# Side-chain swaps in a nanobody against a bacterial reactive intermediate/imine deaminase

Target, reactive intermediate/imine deaminase: MSKQVIFSDKVATPQVPLSRAVKVGNLIFVSGSTPYDVNHRVAKGDFRAQMVQSMESLKAILEVAGSSLDKVVKVNVILTDISNFQTMNEIYRTYFKEGNYPARTTIEAKLAGKDFLLEIECVAEA

Starting nanobody, numbered sequentially along the chain: QVQLQESGGGLVQAGGSLRLSCAAAGRTSSLQGMGWFRQAPGKEREFVGTMLLKINFAYYADSVKGRFIISRDNAKNTVYLQMNSLKPEDTAVYYCAAVERIGLRPKDYDYWGQGTQVTVSS

Predicted structure:
Amino acid sequence: MSKQVIFSDKVATPQVPLSRAVKVGNLIFVSGSTPYDVNHRVAKGDFRAQMVQSMESLKAILEVAGSSLDKVVKVNVILTDISNFQTMNEIYRTYFKEGNYPARTTIEAKLAGKDFLLEIECVAEA
Amino acid sequence: QVQLQESGGGLVQAGGSLRLSCAAAGRTSSLQGMGWFRQAPGKEREFVGTMLLKINFAYYADSVKGRFIISRDNAKNTVYLQMNSLKPEDTAVYYCAAVERIGLRPKDYDYWGQGTQVTVSS
């Protein structure tokens, strides 16, 4: 089976050599959703606003790919400052059904964009 | 099982202000967000802003950021929309909406008010 690159004008267009999502077989692999809006703006210094934008971008690209947040099976969350872990969880849980959370890893690391406070990637079923 | 009632709409001159209210009743403990949408004539309903209730954080559409402020009265299960520096483009029916899973699109919201008209004259 061949890979299918997913495009959408509902999320920020990549400015680096990556696809926002790739579908192969019954799986969709989603690139790290940065806190960019569709106009490539970021809420500098505002973790909660960046978290909402990242989750909305993830939701949007999954829906274009014919999936949804309900079909996510694995999430990786990257925080630049682990002290945001609790705030991340408080917002994160509002996007999923209790009792049906995907598998998840959360780490602290520097990110490729200087203003990014977080980045989220996932794998979902088609 | 959640009822929403808006109030505070009306006619205002460009540059003016209005404050909308939305009172929630019923089984409100499961709500994660309460916010505002608007629909201008001939257009689709669009997101204005939402309050993430559990963390007391408001998220806004770009078109209103800096002009509109969402606040809440926890004791009364009420959220407010303070609309400042109003423009004719803000003319719309404003809807209060509430949700058990956060979202920014009309289809993400579970409960809706009846709407209140805001008219901004030039």

Nothing was measured in a laboratory, so every structure and effect described here is a computed prediction.

## CDR2 and CDR3 along the target's helices

The first design carried Y59D+G103H, and predicted affinity fell sharply. In the template, meaning the best design so far, Y59 of CDR2 packed against the target's A49 and V52 and hydrogen-bonded to Q53. G103 of CDR3 grazed the target's E56 and K59. The variant had no reliable pose, and either the lost ring or the added bulk could have been responsible.

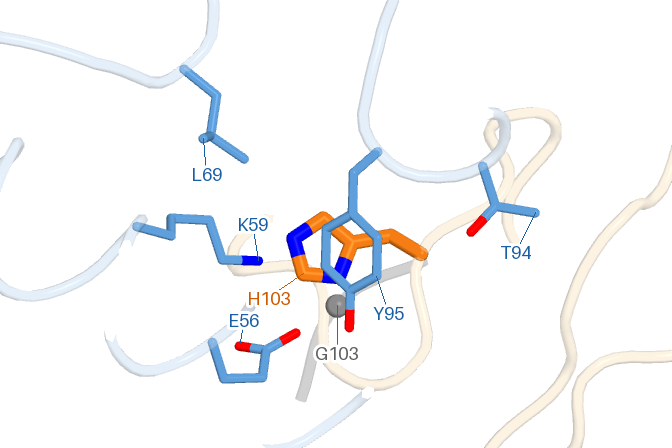
G103H laid onto the earlier pose, with the old residue gray, the new one orange and the target's E56, K59, T94 and Y95 blue. Throughout, dashed lines are the polar contacts of just the one model drawn; the text follows the consensus of the predictions, so the two can differ.

With L104R+D108G, modelled binding weakened greatly. In CDR3, L104 had rested on the target's V52 and E56, while D108 formed a salt bridge with its K59. The swaps put a charge on a hydrophobic contact and removed an ion pair, and no convincing complex emerged to separate their effects.

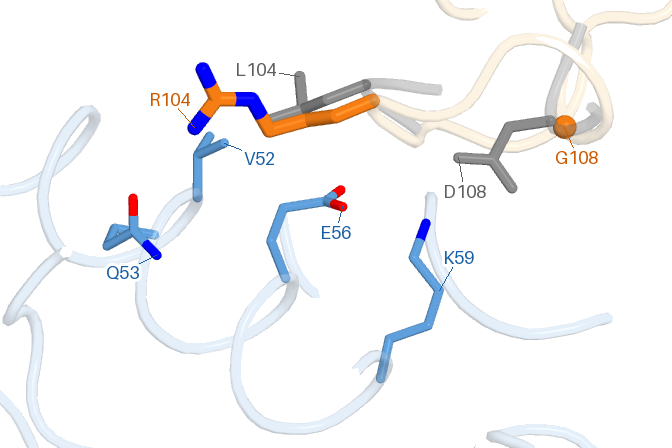
L104R+D108G laid onto the earlier pose, beside the target's V52, Q53, E56 and K59.

R101M yielded a binder predicted to grip far less firmly than the template. This CDR3 arginine had paired with the target's D70 and packed against F96. Methionine keeps a flexible chain but cannot form that salt bridge, although without a trustworthy pose the cause remained uncertain.

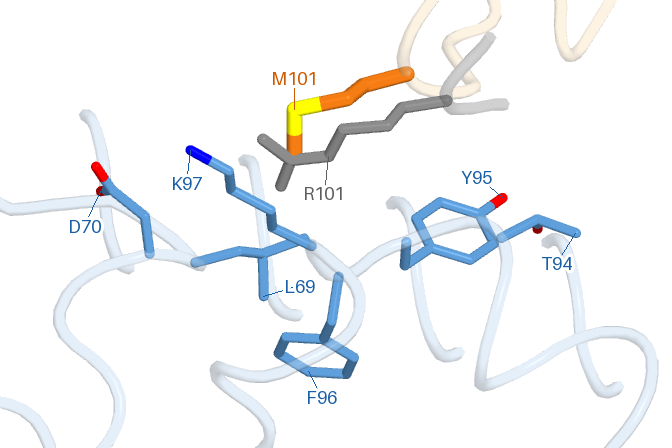
R101M near the target's D70, Y95, F96 and K97.

As a variant of the template, Y59K was a much weaker binder in the model and could not be placed reliably. Lysine probably made a poor substitute for a broad ring lying over the target's nonpolar A49 and V52.

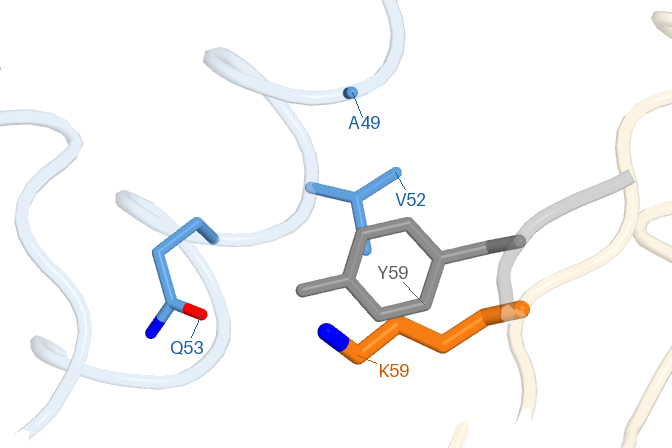
Y59K beside the target's A49, V52 and Q53.

The consequence of Y59S+D108L was weaker predicted binding. The nanobody adopted another pose, in which its S59 only brushed the target's N84 and its L108 lay against A49. These contacts apparently did not make up for the tyrosine's packing and the aspartate's salt bridge.

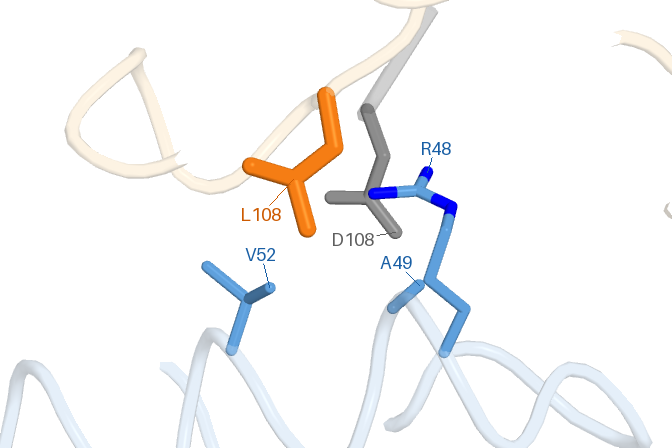
D108L, with the old binder laid onto the new pose, near the target's R48, A49 and V52.

In the R101K+L104I variant, computed recognition was far poorer than in the template, with no dependable pose. Both swaps were conservative, but lysine could have altered the pairing with the target's D70, and isoleucine the fit against V52 and E56. The starting nanobody remained the template.

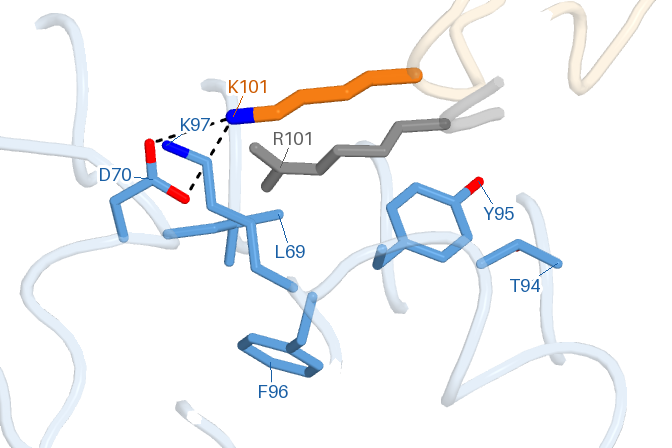
R101K near the target's D70, Y95, F96 and K97.

## The acidic position in CDR3 and the nearby packing

Through D108E, predicted affinity rose. Glutamate kept the salt bridge to the target's K59 and also packed against that lysine, while the binder's R105 stopped doing so. The target's like-charged E56 was still close. One extra methylene probably let the acid meet its partner more comfortably, and this design became the template.

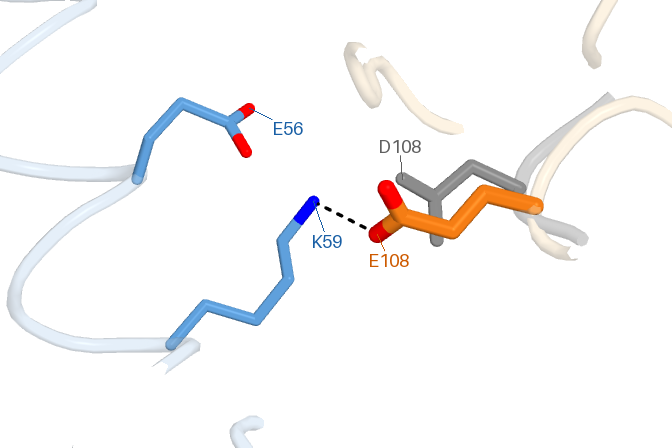
D108E beside the target's E56 and K59.

With F57I, modelled binding weakened drastically. F57 of CDR2 had lain against the target's R48 and A49, and its replacement left no credible pose. Since isoleucine is also hydrophobic, the flat shape and reach of the ring seemed to matter.

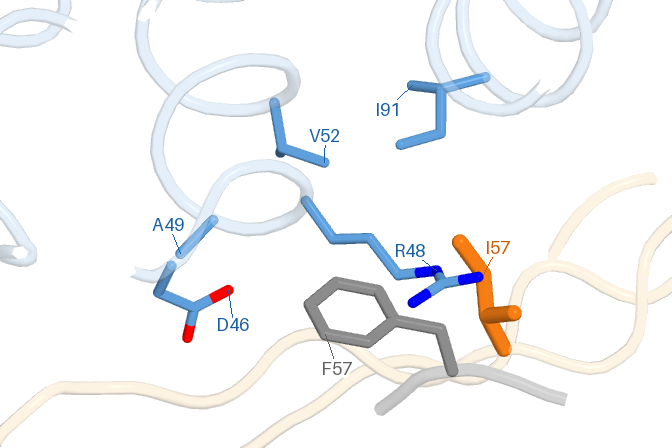
F57I among the target's D46, R48, A49, V52 and I91.

Y59F+I102W yielded a binder expected to hold the target far less firmly, and its position was unresolved. I102 of CDR3 had packed on the target's T94 and Y95, with its backbone hydrogen-bonded to K59 and to the backbone of T94. Tryptophan may have been too large there, but Y59F also removed the hydroxyl available to the target's Q53.

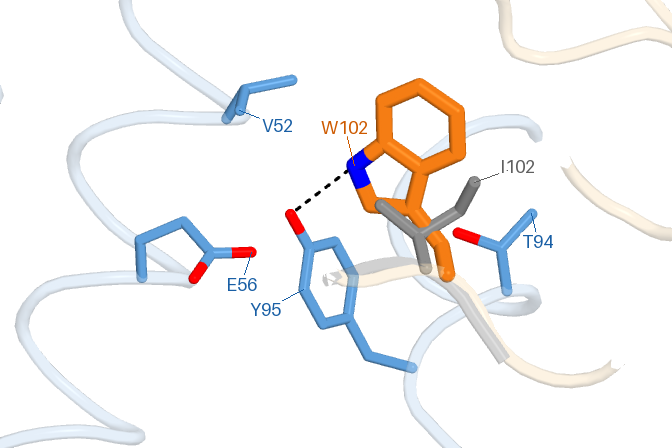
I102W near the target's V52, E56, T94 and Y95.

Y59F+R105H was likewise a much weaker predicted binder, again lacking a reliable pose. Besides losing the tyrosine hydroxyl, it replaced the CDR3 arginine that paired with the target's E63 by a shorter, mostly neutral histidine. Y59F was common to both designs, which made it suspect without isolating its effect.

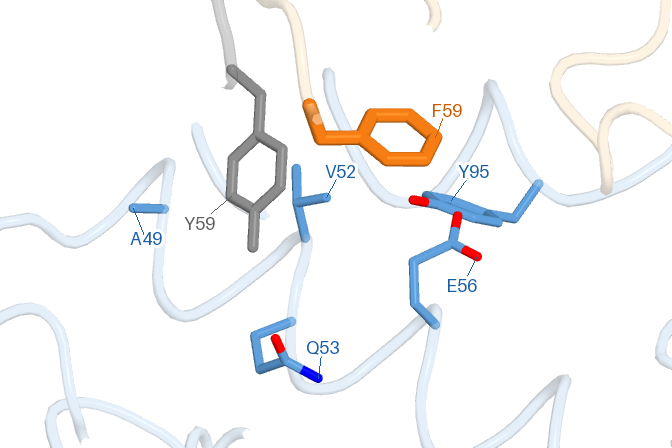
Y59F near the target's A49, V52, Q53, E56 and Y95.

The consequence of G103A was a large loss of predicted binding, with no settled complex. Glycine had made only glancing contact with the target's E56 and K59. That a single methyl group cost so much suggested either very little room or a backbone shape that favors glycine.

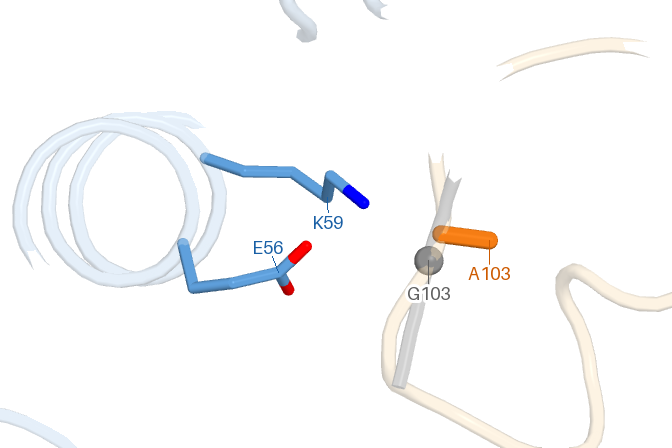
G103A laid onto the earlier pose, beside the target's E56 and K59.

In the Y59H variant, modelled recognition was poorer than in the template. Histidine still packed on the target's V52 but lost A49 and the hydrogen bond to Q53, and the binder's F57 also came away from A49. The smaller ring appeared to do only part of tyrosine's job.

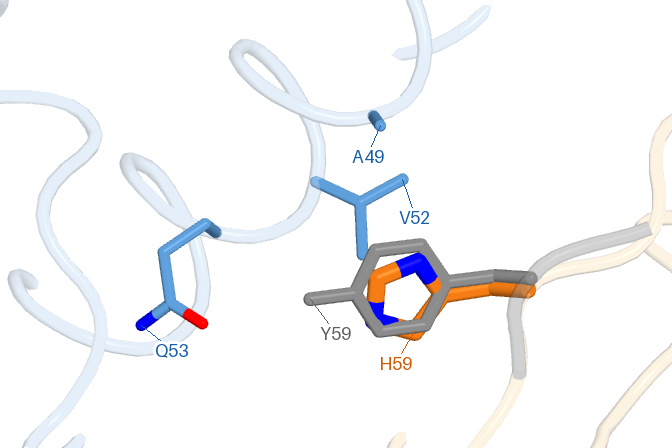
Y59H beside the target's A49, V52 and Q53.

## The CDR3 loop and its CDR2 neighbors

Through I102F, computed affinity rose. Phenylalanine preserved both backbone hydrogen bonds and the packing on the target's T94 and Y95, and reached V52 as well. The binder's L52 gained contact with T94, and its L104 settled against V52. The ring seemed to fill the space between these helical residues better, and the swap joined D108E in the template.

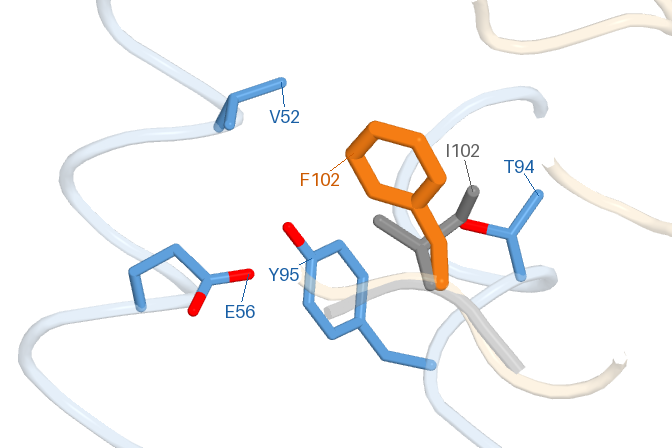
I102F among the target's V52, E56, T94 and Y95.

With K107N, predicted binding held about steady. This CDR3 lysine had formed a salt bridge with the target's E63, whereas asparagine made no lasting contact. The bridge may have been dispensable because the binder's R105 also paired with E63. The swap was not carried forward.

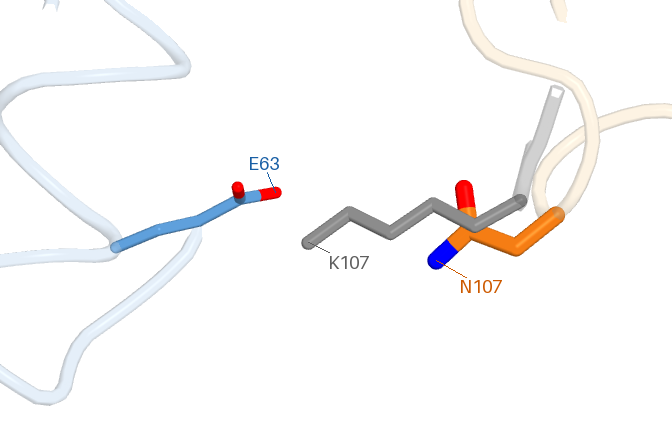
K107N near the target's E63.

G103N yielded a binder with a far weaker predicted grip and no reliable pose. Asparagine can adopt some backbone shapes typical of glycine and offers polar groups, yet it fared as badly as alanine. Crowding against the target's E56 and K59 was a plausible explanation.

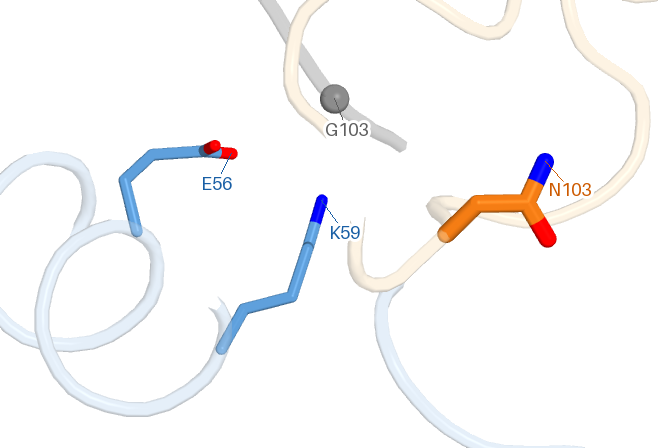
G103N laid onto the earlier pose, beside the target's E56 and K59.

As a variant of the template, F57Y+R101I was a stronger binder in the model. Y57 kept its packing on the target's R48 and hydrogen-bonded to the backbone of A49. I101 gave up the salt bridge to D70 and a hydrogen bond to the backbone of Y95, but packed on K97 as well as Y95 and F96. The binder's F102 lost touch with V52.

Neither swap could be credited alone. The D70 bridge was evidently not essential in this setting, and the contacts did not explain why methionine had done so poorly at position 101 earlier. Both swaps entered the template.

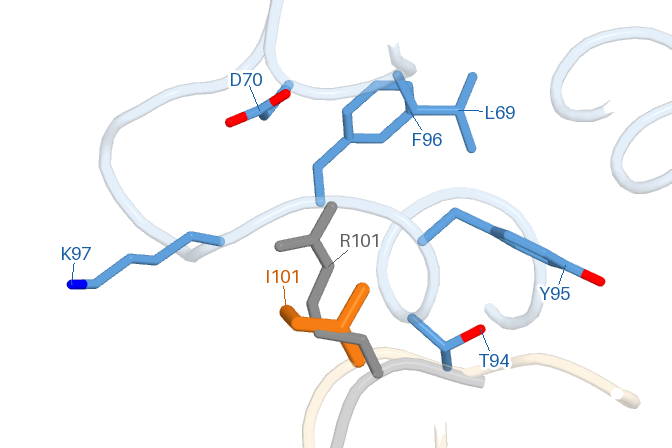
R101I near the target's D70, Y95, F96 and K97.

The consequence of I55D+L104Y was greatly weakened predicted binding. In CDR2, D55 traded packing on the target's E90 and I91 for a salt bridge with R48, while Y104 still lay on V52 and E56. The binder's L52 lost I91, its Y57 and Y59 lost their contacts with A49, and its K54 came near the target's like-charged R93. One new ion pair apparently could not offset this loosening, whichever swap caused it.

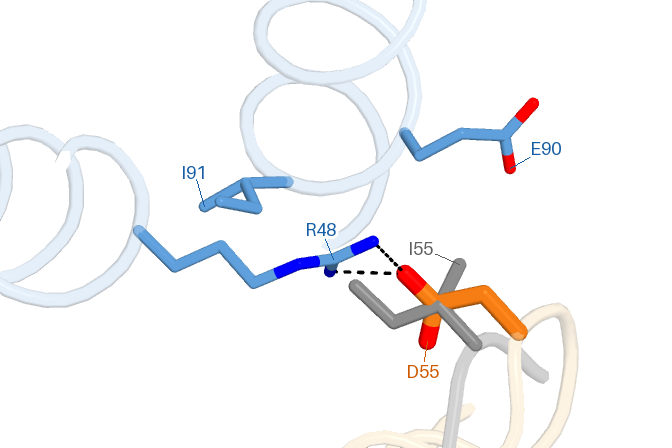
I55D near the target's R48, E90 and I91.

In the F102E variant, computed recognition was far poorer than in the template. The nanobody moved to a different pose, with the glutamate against the target's G45. Burying a carboxylate where the ring had met T94 and Y95 was probably too costly.

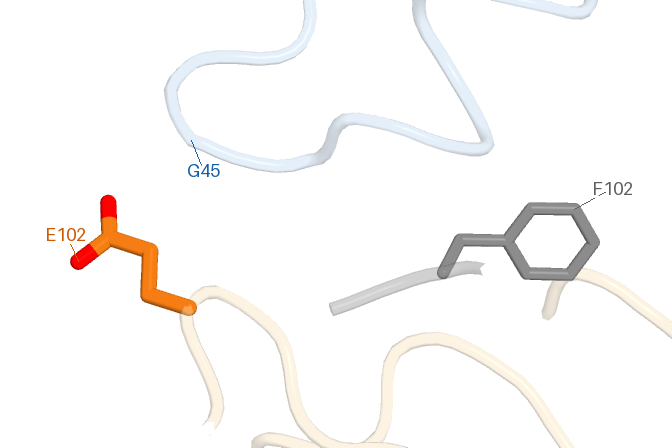
F102E, with the old binder laid onto the new pose, beside the target's G45.

## The interface as a whole

The best design carried F57Y+R101I+F102 in place of the original F57, R101 and I102, together with D108E. Its modelled interface was confident, and its predicted binding was far better than that of the starting nanobody.

Final nanobody: QVQLQESGGGLVQAGGSLRLSCAAAGRTSSLQGMGWFRQAPGKEREFVGTMLLKINYAYYADSVKGRFIISRDNAKNTVYLQMNSLKPEDTAVYYCAAVEIFGLRPKEYDYWGQGTQVTVSS

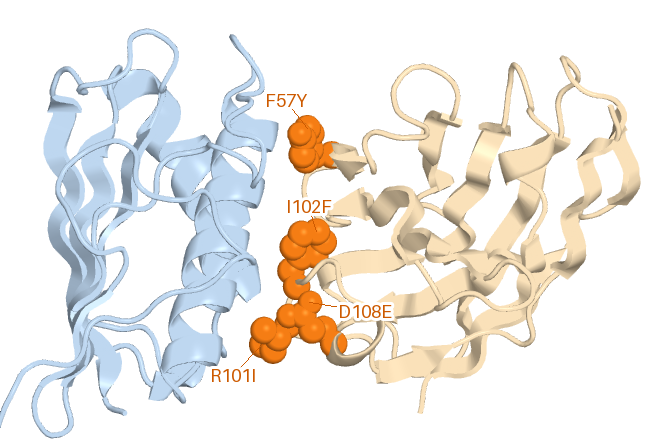
The final complex, with the target pale blue, the binder pale orange and the side chains that differ from the start as orange spheres.

The predictions favored aromatic rings at three binder positions. Y57 met the target's R48 and A49, Y59 covered A49 and V52, and F102 lay on T94 and Y95 while its backbone supplied hydrogen bonds. Around them, L52 and I55 packed on the target's I91, L104 on V52, and I101 on Y95, F96 and K97, although I101 was tested only alongside Y57.

Among charged positions, the predictions preferred glutamate to aspartate at 108, opposite the target's K59. The binder's R105 and D62 kept salt bridges to the target's E63 and R41, while K107 was replaceable.

The predictions argued against adding a side chain at 103, replacing the ring at 57 with isoleucine, or putting a charge at 59 or 102. Every design that replaced Y59 or L104 fared worse, though the L104 swaps always came with another. Overall, they favored close aromatic and hydrophobic packing on the target's helices, supported by well-placed salt bridges.